# Tuning a minibinder against a cupin fold

The surface this binder covers is a face of beta strands, with a helix along one edge and proline- and glycine-rich loops along another. It belongs to a mannose-6-phosphate isomerase-like protein of the cupin superfamily, from Actinomycetota. All structures and binding outcomes here come from computation, and none from measurement.

Target sequence: MSRTAAPLSLSALVELVQDLAADPSTWAPRLERHPDRRWWTRLAGDDTVDVWLITWPGGGSTDLHDHGSSSAAFTVVEGVLEEVRPEPSGGLEAADLREGQVQWVAPGVVHDVRNATSTPAASIHAYSPPLEQMTYYRRAPGGLEPAYTITGDEPEQAW

Starting binder, 89 residues: MERWRDLSPEERRALIERLADTLDDEDERRELLGSIDDPIALAQNVYHILWGKQDFIDSGMSPAERDLLFDAVAEEYEEWMAEFRAASR

Computed backbone of the complex, before any changes:
Amino acid sequence: MSRTAAPLSLSALVELVQDLAADPSTWAPRLERHPDRRWWTRLAGDDTVDVWLITWPGGGSTDLHDHGSSSAAFTVVEGVLEEVRPEPSGGLEAADLREGQVQWVAPGVVHDVRNATSTPAASIHAYSPPLEQMTYYRRAPGGLEPAYTITGDEPEQAW
Amino acid sequence: MERWRDLSPEERRALIERLADTLDDEDERRELLGSIDDPIALAQNVYHILWGKQDFIDSGMSPAERDLLFDAVAEEYEEWMAEFRAASR
């Protein structure tokens, strides 16, 4: 038997982050921007879902990773983020997310999120079940190779 | 929640046809429909279509239908990536 209630569906996660983003009182008072590092704080959480507010200096990134068995959704509340994902043809493809746009991440899907601009950005991320591990990947001549796995519930790792 | 693997072949086809109806691009629609009988190719096409498409989220497909499509991707993604890595070596 699972230690938590059933996880939220991806659709529910998408709606959750959209609803939070639409009400700045849930996140705007909590924002802290740091010029040389990403910053994050937990907005909400229980045994089923964790919700994080993340800020991104220009050039900040997560590197390529997955979320283990957790589903994720995220939305941009300030600035622009770029998401990079594997594509079926074997390369990496990038797409921008601007304020008000939302993205979903199924379990096991690998992506990198970064602020490719010089202007600060901010986003709200939800994970269900709460994060337990992330595997990080590196590019190699033939695709992506797993590099290491970190356990923990925070959306950023310290290496 | 209902899983993609629990759908009948007819139910899967109907769902993929509904997804195809949301696409403006004829080549994308044709590729999606042409992949129905190849689970890995289908997952790749669904993944590509669903990635970042704000129109899909607003398309009128129900939350349950969307979740089944997300699940279809999740069920096959590891096998897709394993084949990609093997072919690239």

At the start, the binder's third helix lays Leu50 and Trp51 on the target's strands, while its fifth runs from target Ser11 to the loop around target Pro88. Each candidate adds mutations to the baseline, the best design so far.

## 1. G52H + A86Y

G52H + A86Y is predicted to improve binding. Neither original residue touches the target consistently. Now His52, in the binder's third helix, hydrogen-bonds to target Glu93, and Tyr86, in its tail, grazes target Leu144. The new polar contact may explain the gain, though neither mutation is tested alone. Both enter the baseline.

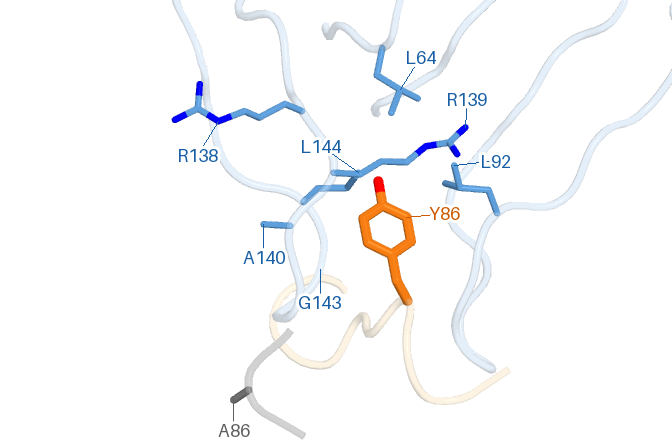
A86Y near target Leu144, with the old binder overlaid on the new pose, the old side chain gray, the new one orange and target residues blue. Each close-up shows one of several predicted models, with close polar atoms joined by dashes; the text counts only contacts that most of the models share.

## 2. W51N + Q54H

W51N + Q54H badly underperforms in silico. The binder's Trp51 hydrogen-bonds to target Glu83 and spreads across Arg85, Glu93, Ala95 and Gln103. The smaller asparagine retains only Arg85 and Gln103. In the binder's fourth helix, His54 bonds to target Gln101 but gives up the Val102 backbone. Losing the broad indole ring is probably costly.

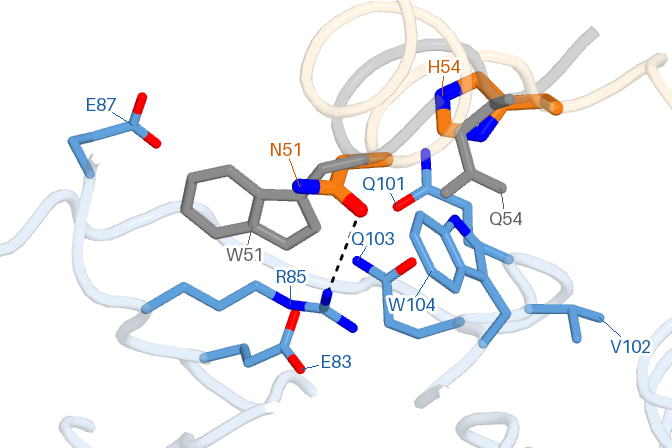
W51N and Q54H beside target Glu83, Arg85, Gln101 and Gln103.

## 3. W51D + F84Y

W51D + F84Y is predicted to impair binding severely. The binder's Asp51 only hydrogen-bonds to target Gln103, and brings negative charge to a patch containing two glutamates. At the end of the fifth helix, Tyr84 keeps much of phenylalanine's packing and bonds to the target's Gly90 backbone. The missing tryptophan is again the likelier cause.

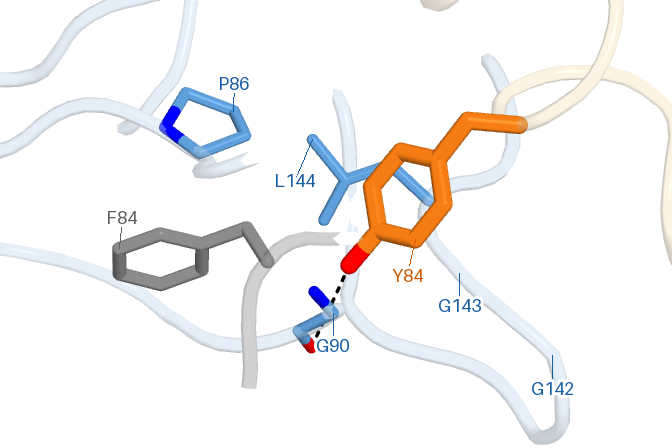
F84Y by target Pro86, Gly90 and Leu144, with the old binder overlaid on the new pose.

## 4. H52M + F84L

In silico, H52M + F84L underperforms the baseline. The binder's Met52 trades the hydrogen bond to target Glu93 for packing on Ala95. The binder's Phe84 touches target Pro86, Gly90, Gly91, Gly143 and Leu144, whereas leucine reaches only Gly90, suggesting that a flat ring bridges these loops better.

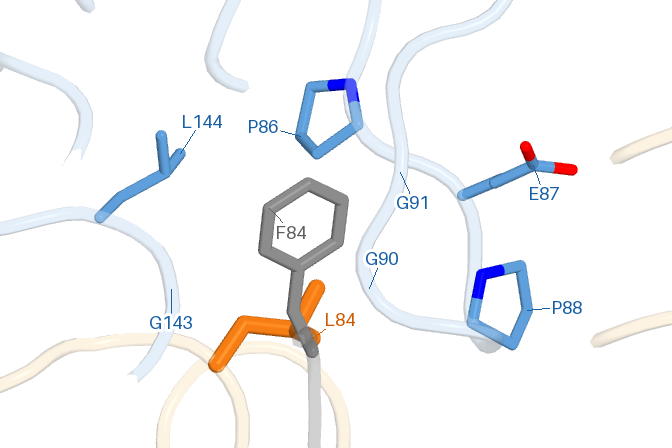
F84L among target Pro86, Gly90, Gly143 and Leu144.

## 5. R66K + F70Q

Predicted binding falls sharply with R66K + F70Q, both in the binder's fifth helix. Lys66 drops arginine's hydrogen bond to target Ser11 and salt bridge to Glu15, resting on Trp104 instead. The binder's Gln70 still meets target Leu10 and Trp104, but a polar amide is probably a poor partner for these hydrophobic side chains.

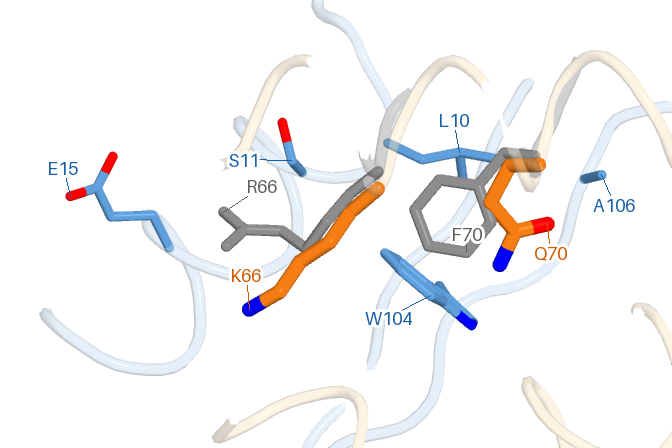
R66K and F70Q near target Leu10, Ser11, Glu15 and Trp104.

## 6. L50T + R85Y

L50T + R85Y is predicted to weaken binding. The binder's Thr50 preserves leucine's packing and backbone hydrogen bond with target Trp104. In the tail, Tyr85 replaces an unengaged arginine and reaches target Pro86, Gly143 and Leu144, but the binder's Phe84 leaves Pro86 and Gly90. The neighboring rings may compete for one surface.

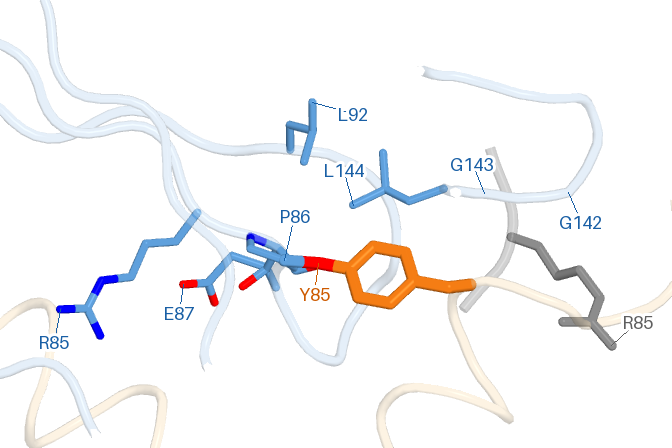
R85Y by target Pro86, Gly143 and Leu144, with the old binder overlaid on the new pose.

## 7. F70Q + F84Y

F70Q + F84Y underperforms by a wide margin in silico. The binder's Tyr84 gains hydrogen bonds to the target backbone at Glu87, Pro88 and Gly90, while losing Leu144. Gln70 again sits against target Leu10 and Trp104, and the salt bridge from binder Arg66 disappears. The added hydrogen bonds apparently cannot make up for these changes.

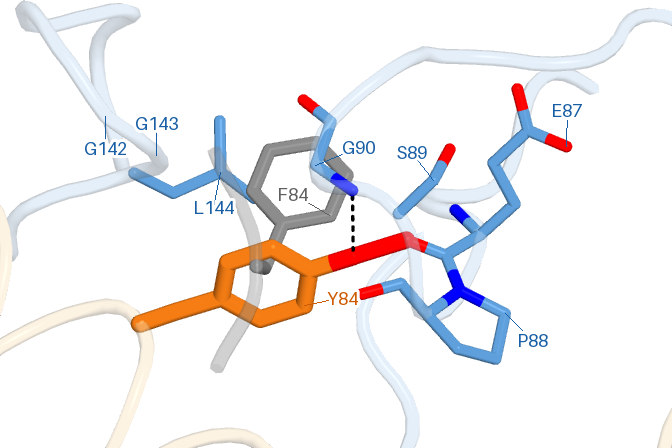
F84Y beside target Glu87, Pro88 and Gly90, with the old binder overlaid on the new pose.

## 8. Y77F + R85V

With Y77F + R85V, the prediction is a large loss of binding. Phe77, in the binder's fifth helix, stays on target Gly108 and Val109 but lacks the hydroxyl that bonds to the Val110 backbone. The binder's Val85 adds packing on target Tyr137 and Leu144, so the missing hydroxyl is the stronger suspect.

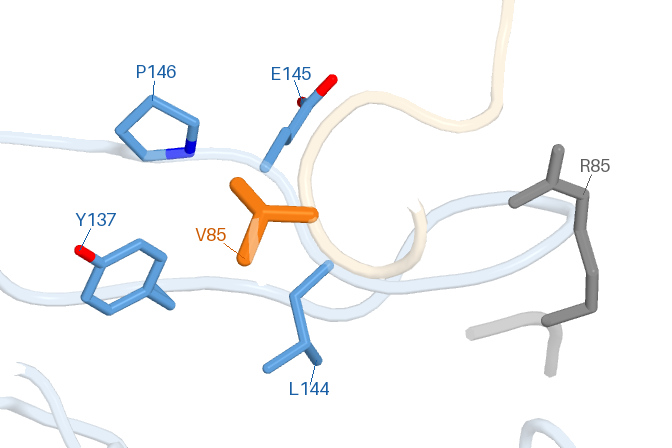
R85V near target Tyr137 and Leu144, with the old binder overlaid on the new pose.

## 9. D67N + F84Y

D67N + F84Y is predicted to impair binding. The binder's Asp67 hydrogen-bonds to target Ser9 and to both the side chain and backbone of Ser11. Neutral asparagine loses the Ser11 side chain, as does binder Pro63, hinting that a carboxylate better suits the start of this target helix. Binder Tyr84, now bonded to target Gly91's backbone, may share the blame.

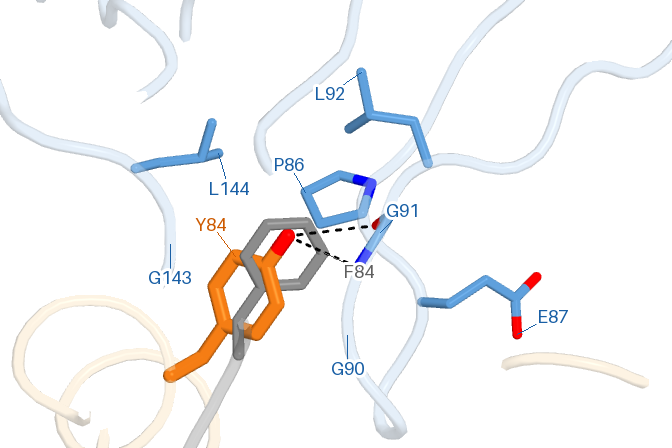
F84Y among target Pro86, Gly90, Gly91 and Leu144.

## 10. F84H + Y86F

The F84H + Y86F candidate underperforms in silico. Smaller and more polar than phenylalanine, the binder's His84 merely skims the target loops, and its Phe86 loses tyrosine's faint contact with target Leu144. Looser packing at this end plausibly explains the decline.

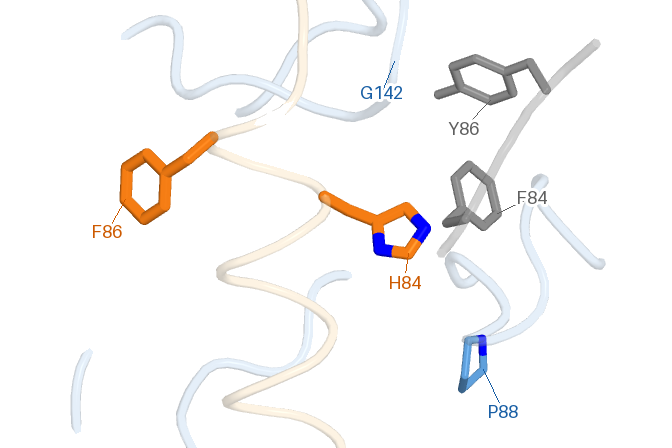
F84H and Y86F near target Pro88 and Gly142, with the old binder overlaid on the new pose.

## 11. F70K + Y86T

F70K + Y86T is predicted to impair binding heavily. The binder cannot be placed reliably, so its new contacts are unknown. Threonine replaces a ring that hardly met the target, whereas lysine puts a charge where phenylalanine covered target Leu10 and Trp104, probably the more disruptive change.

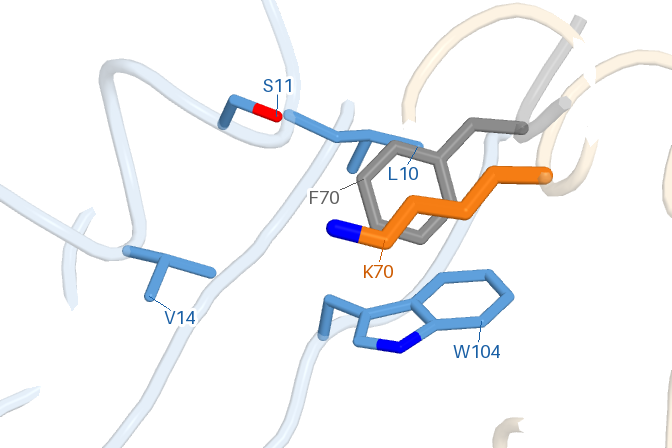
F70K with target Leu10, Val14 and Trp104.

## 12. I40T + Q44A

I40T + Q44A leaves predicted binding about the same. Both lie in the binder's third helix. Position 40 stays clear of the target, and Ala44 touches target Pro88 as glutamine does, so the amide seems dispensable. The baseline is unchanged.

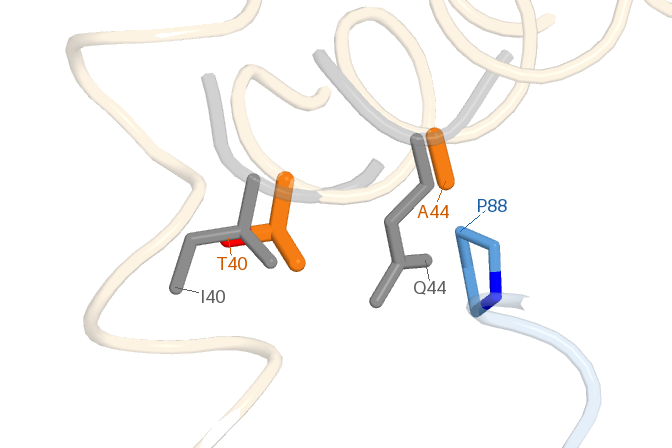
I40T and Q44A with target Pro88.

## 13. F56W + M81K

F56W + M81K outperforms the baseline in silico. In the binder's fourth helix, Trp56 reaches target Trp104, where phenylalanine had no lasting contact. In the fifth, Met81 rested on target Pro86, but Lys81 forms a salt bridge with target Asp66, hydrogen-bonds to Tyr137 and the Gly108 backbone, and packs against Val110. Its long, positively tipped chain seems well matched to this site, though either mutation could drive the gain. Both are kept.

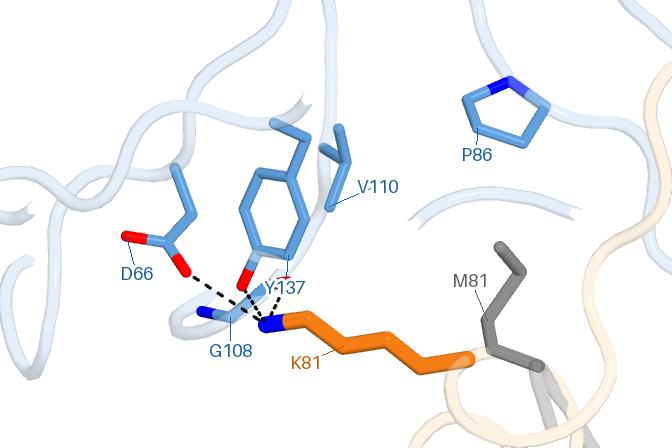
M81K among target Asp66, Gly108, Val110 and Tyr137.

## 14. R66N + F70Y

A steep drop in binding is predicted for R66N + F70Y. The binder's short Asn66 loses target Ser11 and Glu15. Its Tyr70 still packs on target Leu10 and Trp104, although the hydroxyl may be awkward to bury. The binder's Gln54 also releases the target's Val102 backbone, leaving several possible causes.

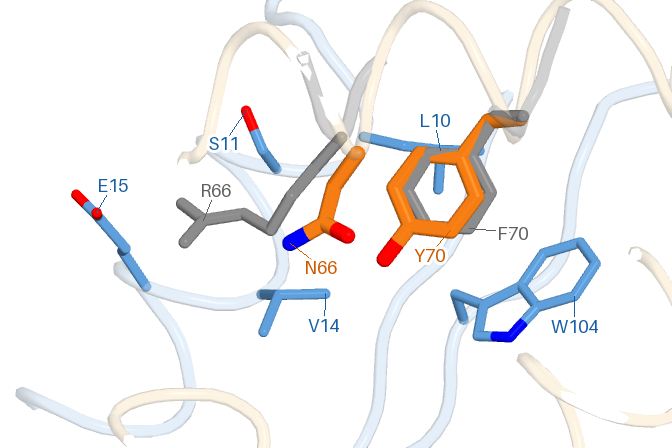
R66N and F70Y near target Leu10, Ser11, Glu15 and Trp104.

## 15. R66K + R85V

R66K + R85V is predicted to improve binding. The binder's Lys66 keeps contact with target Ser11 but forfeits the Glu15 salt bridge. Where arginine only brushed the target loops, the binder's compact, hydrophobic Val85 settles on target Tyr137 and Pro146. Both join the baseline. Their success here points toward F70Q and Y77F as the trouble in candidates 5 and 8, although the baseline has since changed.

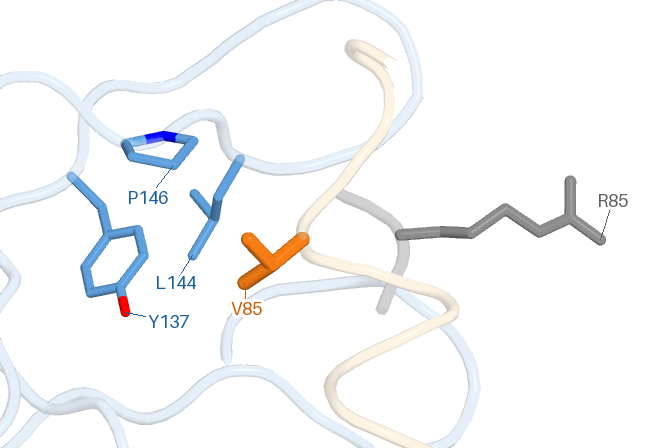
R85V beside target Tyr137 and Pro146, with the old binder overlaid on the new pose.

## 16. Y47W + H52Y

Y47W + H52Y roughly ties the baseline in silico. In the binder's third helix, Trp47 exchanges a hydrogen bond to target Arg85 for packing on Arg85 and Val109, while keeping Trp104. The binder's Tyr52 leaves target Glu93 for Ala95. New packing may offset the lost hydrogen bonds, and neither mutation is adopted.

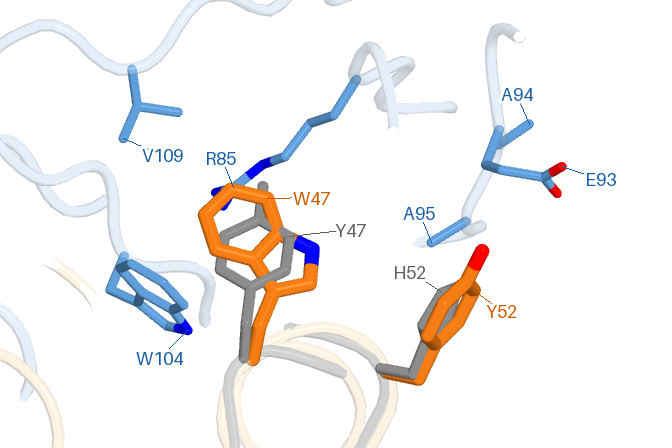
Y47W and H52Y among target Arg85, Glu93, Ala95, Trp104 and Val109.

## 17. F70I + Y77E

F70I + Y77E strongly underperforms in silico. The binder's Ile70 remains on target Leu10 and Trp104, but offers no aromatic face. Its Glu77 loses the hydrogen bond to target Val110's backbone and only skims Val109. Both changes probably loosen the fifth helix's hold, and the baseline stands.

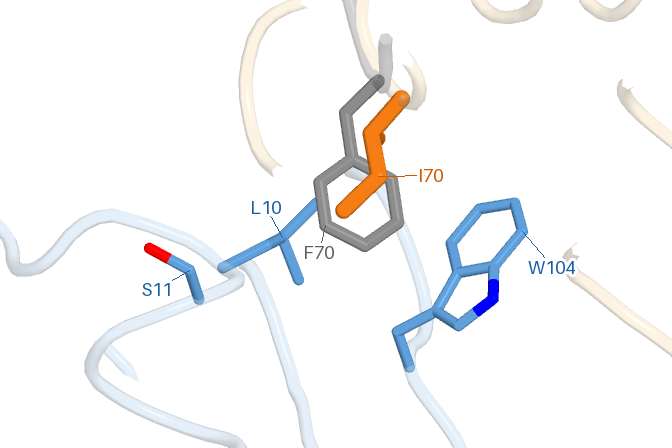
F70I against target Leu10 and Trp104.

## What this target wants

The best design is candidate 15, carrying G52H + F56W + R66K + M81K + R85V + A86Y. It is predicted to bind far better than the start, with a confidently modelled interface.

Final sequence: MERWRDLSPEERRALIERLADTLDDEDERRELLGSIDDPIALAQNVYHILWHKQDWIDSGMSPAEKDLLFDAVAEEYEEWKAEFVYASR

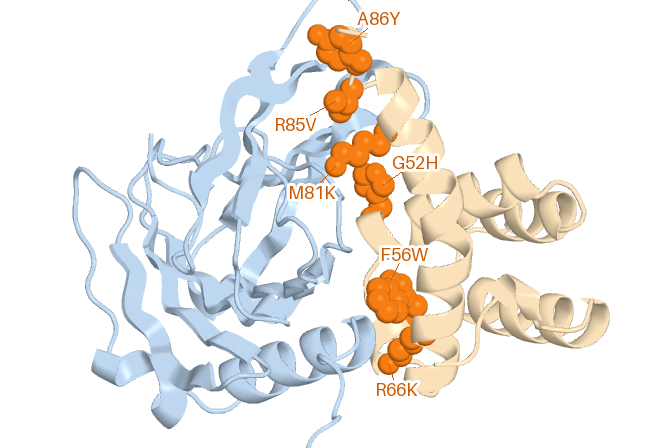
The final complex, with the target pale blue, the binder pale orange and side chains that differ from the start shown as orange spheres.

Since mutations come in pairs, each position's role is an inference. The predictions favor a binder built on aromatic anchors: Trp51 across the target's strands, Phe70 against target Leu10 and Trp104, Tyr77 with its hydroxyl on the target's Val110 backbone, and Phe84 between the target's loops. Every candidate that replaces one of these fares worse.

Around them, the predictions favor a carboxylate at binder position 67 for target Ser9 and Ser11, lysine at 81 for target Asp66, and valine at 85 for target Tyr137 and Pro146. The binder's His52, Trp56 and Tyr86 also arrive in improving pairs. Binder positions 40, 44, 47 and 52 allow some variation, and 66 can be lysine or arginine.

The changes to avoid, on these predictions, are shrinking the binder's anchor rings, making them more polar, or removing the hydroxyl from its Tyr77, even when the replacement still touches the same target residues.